Substitutions in a minibinder against MsrA

The target is peptide methionine sulfoxide reductase MsrA, from Bacteria candidate phyla.

Target sequence: METKTEQAIFAAGCFWGVEAAFLAVPGVTDAESGYTGGHTQNPTYGEVCTDTTGHAEAVRVTFDPETVSFETLVRKFFTLHDPTQVNRQGPDVGSQYRSGVFYLSDEQKEVAEKVKSEYAQKLAPKAVATEVTKASEFFRAEEYHQRYFEKHPSATCHI

Starting binder sequence: QSLKELFAELMKKVEEFFQKHFDLDDPEEFEEMHEFLKGAKKKVKKILRRHRDKGGDDKFMRKLLKEFKKFVEKRLEEELGDDTEEEIEEIFR

Co-folded model of the target and the binder:
Amino acid sequence: METKTEQAIFAAGCFWGVEAAFLAVPGVTDAESGYTGGHTQNPTYGEVCTDTTGHAEAVRVTFDPETVSFETLVRKFFTLHDPTQVNRQGPDVGSQYRSGVFYLSDEQKEVAEKVKSEYAQKLAPKAVATEVTKASEFFRAEEYHQRYFEKHPSATCHI
Amino acid sequence: QSLKELFAELMKKVEEFFQKHFDLDDPEEFEEMHEFLKGAKKKVKKILRRHRDKGGDDKFMRKLLKEFKKFVEKRLEEELGDDTEEEIEEIFR
């Protein structure tokens, strides 16, 4: 029996911790750190860090929809970070660290907006800054970024 | 070519310079590059504001790019010292 997988793309600040958090979810089969949502092609980390490319640090999650739903992943996404911060996440300043769900289908859009609305009520009067936008091209980040916490167990990053 | 594109191109070269002189898989050496990039980001933001405030003037843009290149050069020399002086100059060609 062939296993069908689906993808989801989330931005919630530094992608090292976001990647690790999603890899820990049962039903997630892969997570890939990258750049998306900007206007340049084939960006590098140095280029993105100028905050001029429009790209966000993001994670493309591959998951088995029979084991975990997209909605469950969106709810996980909202718990991973402070979605009320604009163009920053904690000490990480710049639009590269913005909160976003880059949807791959109308169904993903509807779910992301529903969950965002729930968090907007929960977090009021703070506005939820999370962007819900149609996905554009996803650019895999440099290999030294991939699986960073797996490669460096003593490194620290707070999720 | 816009000022934003020129900054991005320069910082790509700076990243390549760090990859040559640092082991970016080592968290401590990566942090040195990351701290450099954080400082450059702040400088880029200030320079872009000044350019916008002057109406996007092309002559002023060239002055600001020279200012940024000197900022980058000074900080790289502080990080690495004299042995890399020629390689630092190559970034700006």

Nothing here is measured experimentally; all structures and binding outcomes are computational predictions.

Design 1. Leu24→Phe with Asp25→Val makes predicted binding far weaker than in the starting binder. In the original binder loop, Leu24 rests against target Tyr144, while Asp25 forms a salt bridge with target Lys151 and a backbone hydrogen bond to target His152. The variant cannot be placed reliably, so its contacts are unknown. Valine cannot keep the salt bridge and phenylalanine needs more room, so either could be responsible. The starting binder remains the current lead.

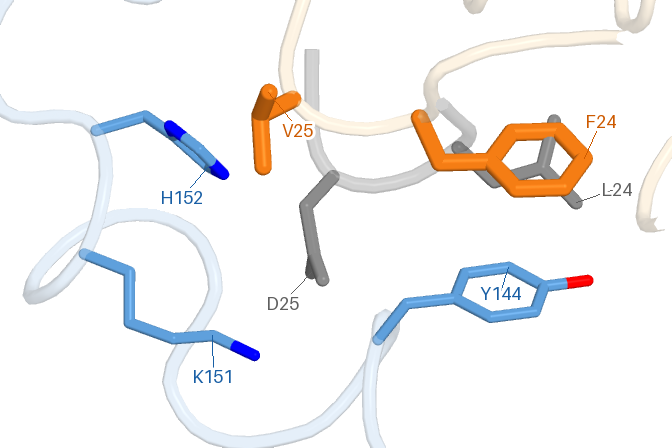
Leu24→Phe and Asp25→Val laid onto the earlier design's pose, with old side chains gray, new ones orange, and target Tyr144, Lys151 and His152 blue. Throughout, dashed lines are the polar contacts of just the one model drawn; the text follows the consensus of the predictions, so the two can differ.

Design 2. With Phe7→Val and Glu15→Leu, the binder is predicted to hold the target far less firmly. On the binder's first helix, Phe7 only grazes target Thr50, whereas Glu15 hydrogen-bonds to target Thr44, Tyr144 and the Gly46 backbone. No dependable bound structure emerges. Leucine's side chain cannot make those bonds, which is a plausible cause, though the two substitutions are not separated. Neither is kept.

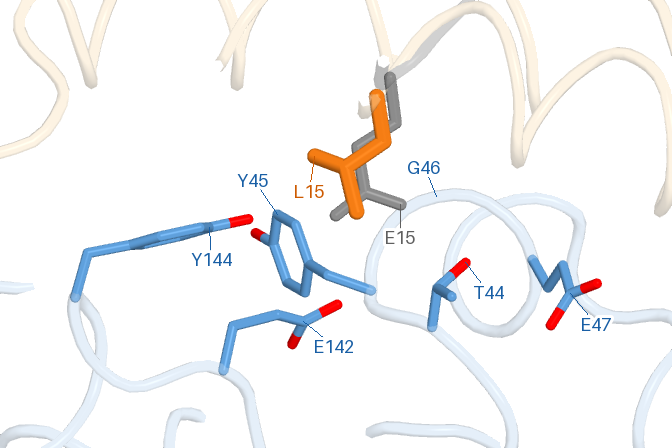
Glu15→Leu beside target Thr44, Tyr45, Gly46, Glu142 and Tyr144.

Design 3. This design carries Asp25→Tyr alone and falls far short of the current lead in computed binding. Its position on the target is uncertain. A small acid in the binder loop gives way to a large neutral ring, so the charge pairing with target Lys151 is no longer possible. That pairing probably matters, although aspartate may also help shape the loop. Asp25 stays.

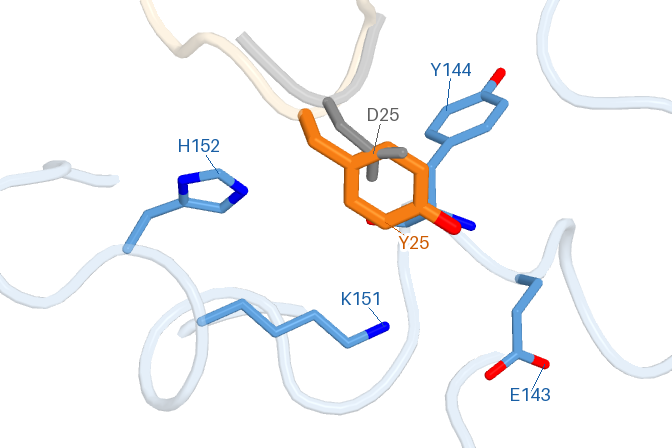
Asp25→Tyr near target Glu143, Tyr144, Lys151 and His152.

Design 4. The Asp25→Thr, Phe30→Trp variant versus the current lead: the variant is predicted to bind far more weakly. Phe30, on the binder's second helix, sits among target Trp16, Tyr45, Tyr144 and His145. Tryptophan may be too bulky for this aromatic patch, but there is no trustworthy complex in which to check. Losing the binder's Asp25 could be enough by itself, as design 3 suggests. Both substitutions are dropped.

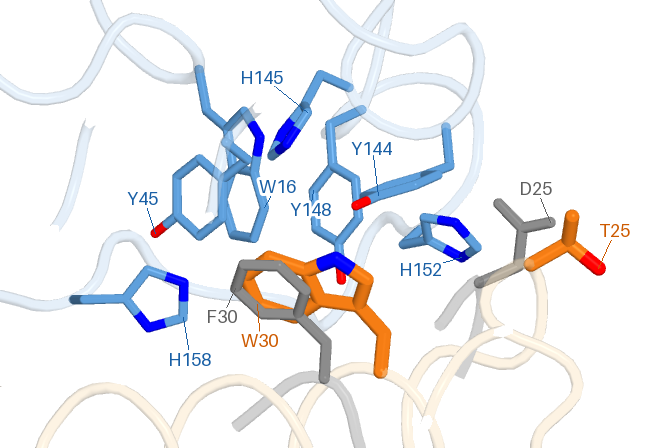
Phe30→Trp and Asp25→Thr with target Trp16, Tyr45, Tyr144, His145 and His152.

Design 5. Lys4→Arg with Leu37→Phe makes modelled binding weaker. Binder Arg4 lies against target Thr52 as the lysine does, and binder Phe37 keeps leucine's partners, target Tyr45, Gly46 and Cys49. Binder Met11 even gains contact with target Gly46. The contacts do not explain the decline, and the current lead is unchanged.

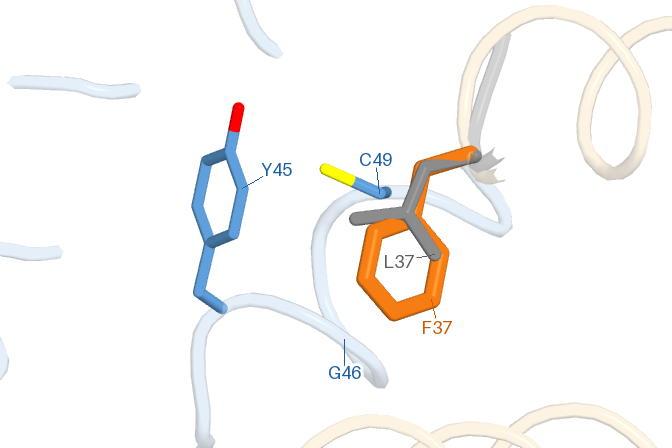
Leu37→Phe beside target Tyr45, Gly46 and Cys49.

Design 6. With Glu15→Tyr, the binder is expected to grip the target much less firmly, and no reliable binding arrangement is found. Binder Glu15 lies close to the like charge of target Glu142, so a neutral replacement could in principle relieve repulsion. This single substitution suggests that glutamate's fit and its hydrogen bonds to target Thr44, Gly46 and Tyr144 are worth more than that relief. Glu15 stays.

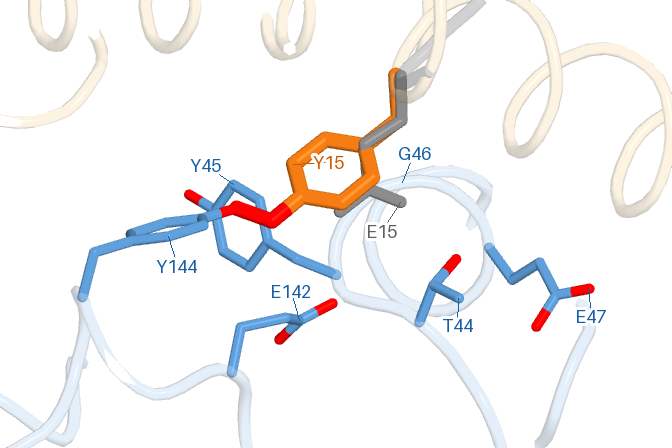
Glu15→Tyr among target Thr44, Gly46, Glu142 and Tyr144.

Design 7. Here the binder carries Ala8→Phe and Gln19→Leu, and it greatly underperforms the current lead in predicted binding. On the binder's first helix, Ala8 sits against target Glu47 and Gln19 just brushes target Tyr144. A large nonpolar ring might crowd the target's acid and hold the helix away. However, the variant has no well-defined placement, and the leucine may share the blame. Neither substitution is retained.

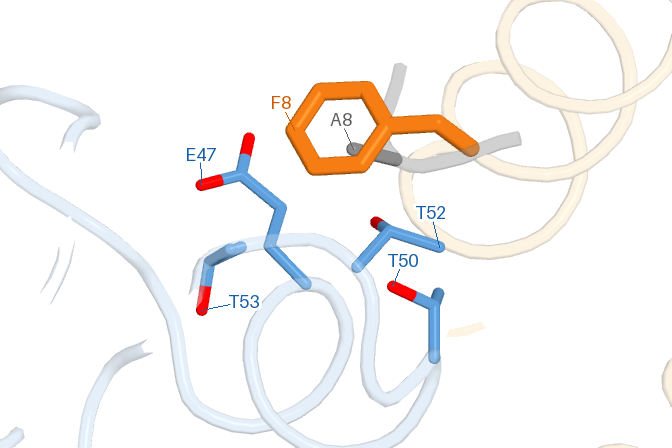
Ala8→Phe near target Glu47, Thr50, Thr52 and Thr53.

Design 8. Set against the current lead, the His34→Ser, Lys41→Met variant is computed to bind far more weakly. Binder His34 only skims target Tyr45 and Tyr97. Binder Lys41 is more engaged, lying along target Cys49 and Asp51 and hydrogen-bonding to target Gln96 and the Val93 backbone. The new contacts cannot be read with confidence. Methionine has much of lysine's reach but lacks its donor group, making position 41 the likelier cause. The pair is discarded.

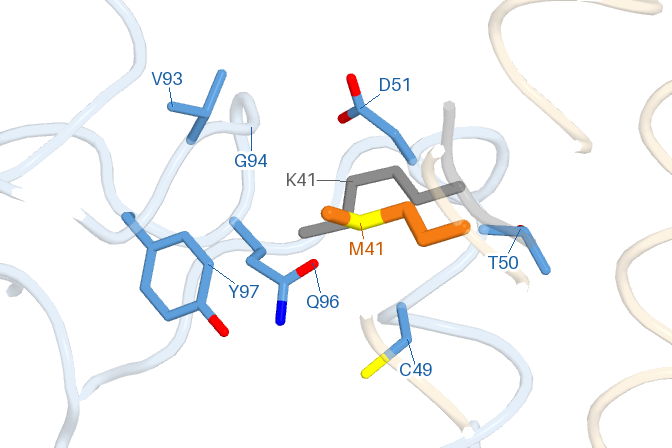
Lys41→Met with target Cys49, Asp51, Val93 and Gln96.

Design 9. Lys4→Met with Phe30→Met makes predicted binding weaker. Binder Met4 still touches target Thr52. Binder Met30 keeps target Trp16 and Tyr144, gives up Tyr45 and His145, and reaches Tyr148. Elsewhere, binder Met11 picks up target Gly46 and binder Gln19 settles against target Tyr144. With contacts both gained and lost, the decline cannot be assigned to either substitution. The current lead stands.

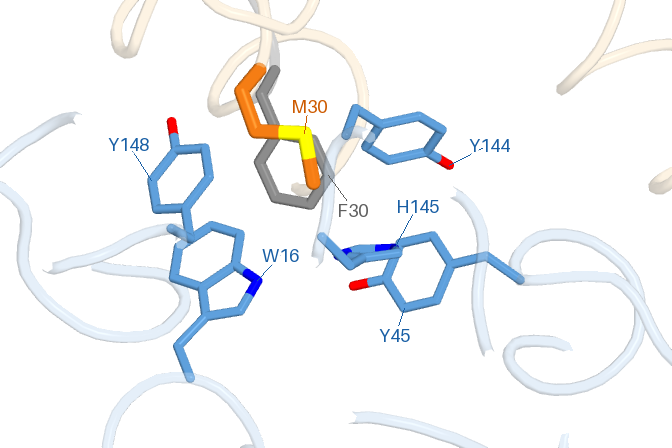
Phe30→Met among target Trp16, Tyr45, Tyr144, His145 and Tyr148.

Design 10. With Pro27→Asn and Leu48→Tyr, the binder's modelled hold on the target is far looser. Pro27, early in the binder's second helix, leans on target His152, while binder Leu48 scarcely reaches target Thr52. The variant yields no convincing complex. Losing proline's rigid ring might unsettle the neighbouring loop, or tyrosine might fit poorly in leucine's place; this design cannot distinguish the two. Neither is carried forward.

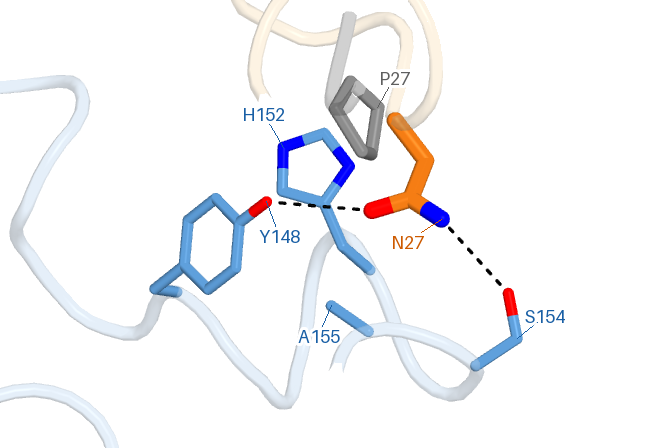
Pro27→Asn near target Tyr148, His152, Ser154 and Ala155.

Design 11. This binder carries Glu15→Arg and Lys41→Gln, and its predicted binding is far below that of the current lead. Both substitutions replace hydrogen-bonding side chains, and the resulting geometry is uncertain. Arginine might complement target Glu142, but it is longer than glutamate and cannot take over its role as an acceptor. Glutamine is shorter than lysine and offers no positive charge beside target Asp51. Either could hurt, and both are dropped.

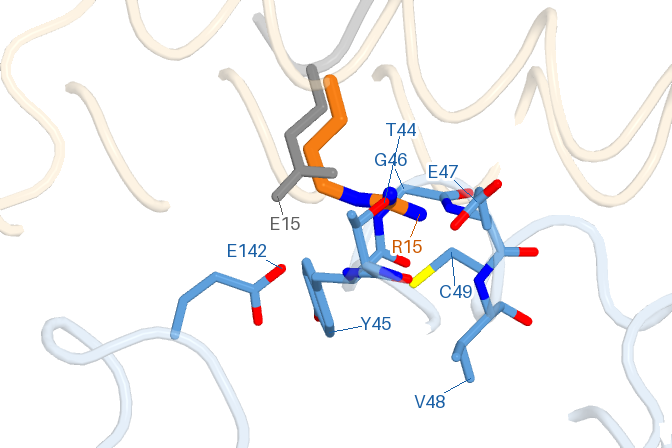
Glu15→Arg laid onto the earlier design's pose, with target Thr44, Gly46, Glu47 and Glu142.

Design 12. The Leu24→Arg variant versus the current lead: the variant is expected to bind much more weakly. Binder Leu24 offers a nonpolar surface to target Tyr144. Arginine puts a long, charged side chain there, and the binder no longer has a clear position on the target. The inference is that this spot needs a close-fitting hydrophobic group. Leu24 stays.

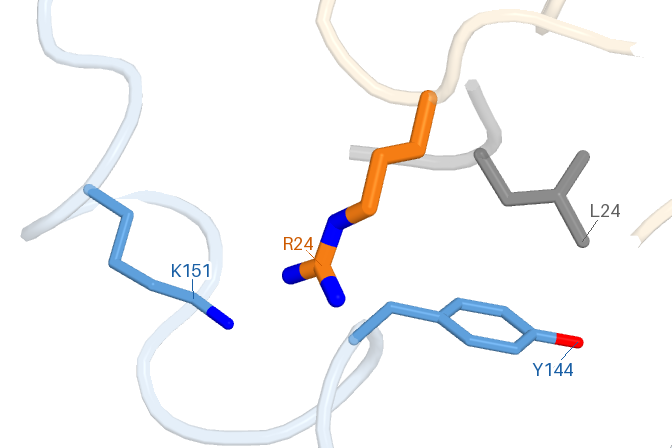
Leu24→Arg laid onto the earlier design's pose, with target Tyr144 and Lys151.

Design 13. Leu24→Val makes computed binding far weaker, again without a reliable bound structure. Valine is hydrophobic too, but it is shorter and branches next to the backbone, so it may fail to reach target Tyr144 or may distort the binder loop. Taken with design 12, this suggests that leucine's shape matters as well as its nonpolar character. The starting binder is still the current lead.

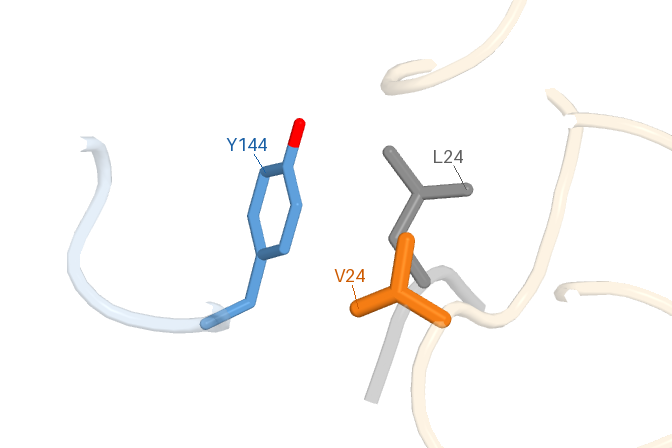
Leu24→Val laid onto the earlier design's pose, beside target Tyr144.

Design 14. With Lys12→Arg and Phe30→Met, the binder is predicted to hold the target more firmly. Arg12, on the binder's first helix, keeps lysine's contacts with target Thr44 and Glu47 and adds a salt bridge to Glu47. Binder Met30 touches target Trp16, Tyr45 and Tyr144, trading His145 for Tyr148, and binder Gln19 closes on target Tyr144. Since Met30 also appears in the unfavourable design 9, the salt bridge is a plausible source of the gain, but neither substitution is tested alone. This design becomes the current lead.

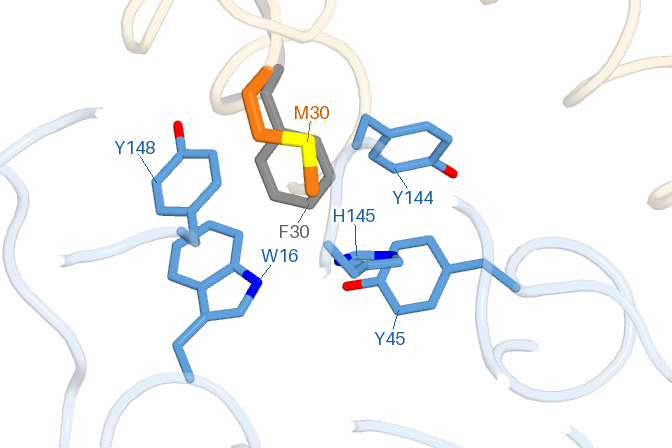
Phe30→Met with target Trp16, Tyr45, Tyr144, His145 and Tyr148.

Design 15. This design adds His34→Lys and outperforms the current lead in modelled binding. On the binder's second helix, histidine makes only glancing contact with target Tyr45 and Tyr97, whereas lysine lies against target Trp16. A long, flexible chain with a positive tip can pair well with an electron-rich indole ring, which may account for the improvement. Lys34 joins Arg12 and Met30 in the current lead.

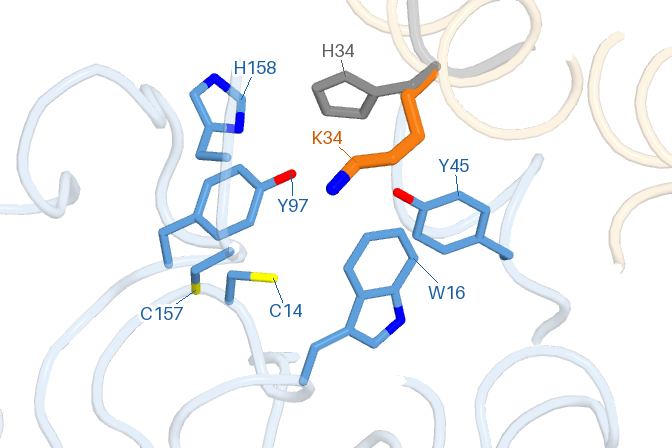
His34→Lys near target Trp16, Tyr45 and Tyr97.

Design 16. Compared with the current lead, the Lys4→Pro, Leu37→Asn variant is predicted to bind tighter. Binder Pro4 maintains contact with target Thr52, while binder Asn37 keeps target Cys49 and lets go of Tyr45. The first helix's contacts also shift, with binder Arg12 gaining a hydrogen bond to the backbone of target Asn42. Binder Glu15 now touches target Thr44 without hydrogen-bonding to it, and loses its packing against target Tyr45 and its bond to that residue's backbone. These mixed changes do not clearly explain the gain, and neither substitution can take sole credit. Both are kept.

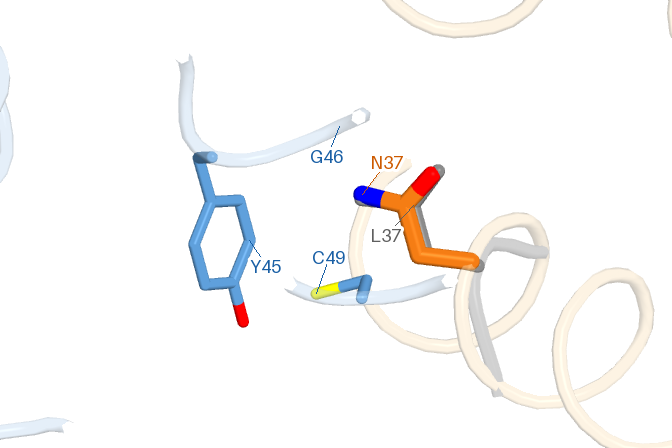
Leu37→Asn beside target Tyr45, Gly46 and Cys49.

Design 16 is the best overall, carrying Lys4→Pro, Lys12→Arg, Phe30→Met, His34→Lys and Leu37→Asn. Its predicted binding is far better than the starting binder's, and its interface is modelled with confidence.

Final binder sequence: QSLPELFAELMRKVEEFFQKHFDLDDPEEMEEMKEFNKGAKKKVKKILRRHRDKGGDDKFMRKLLKEFKKFVEKRLEEELGDDTEEEIEEIFR

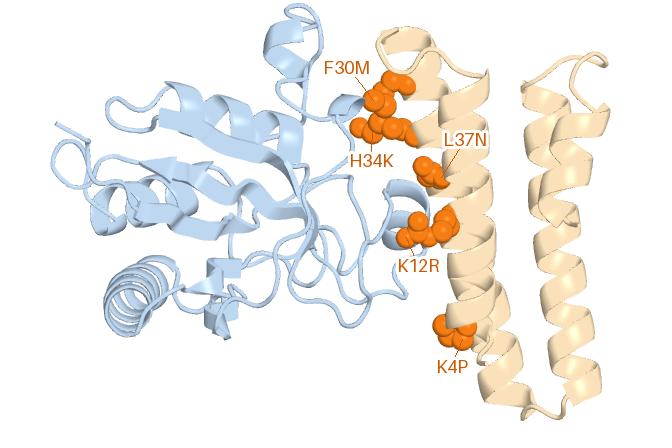
The whole final complex, with the target pale blue, the binder pale orange and side chains that differ from the start as orange spheres.

Against this target, the predictions favour a binder that preserves its polar anchors. Binder Glu15 hydrogen-bonds to target Tyr144 and the Gly46 backbone, binder Asp25 pairs with target Lys151, and binder Lys41 bonds to target Gln96 and the Val93 backbone. They also favour leucine at binder position 24, against target Tyr144. Single substitutions support positions 15, 24 and 25. The case for binder Lys41, a small Ala8 and a rigid Pro27 rests on paired changes.

Around these anchors, the predictions favour long, positive side chains: binder Arg12 beside target Glu47, and binder Lys34 on target Trp16. Binder Met30 and Met33 supply flexible nonpolar surface to the aromatic patch around target Tyr144. Binder Pro4 and Asn37 are favoured as a pair, for reasons that remain unclear.

The predictions argue most directly against tyrosine in place of the acids at binder positions 15 and 25, and against arginine or valine at 24. Every design that introduces a larger aromatic side chain also loses predicted binding, though most carry a second substitution. Added bulk appears to be a poor exchange for well-placed charges and hydrogen bonds on this surface.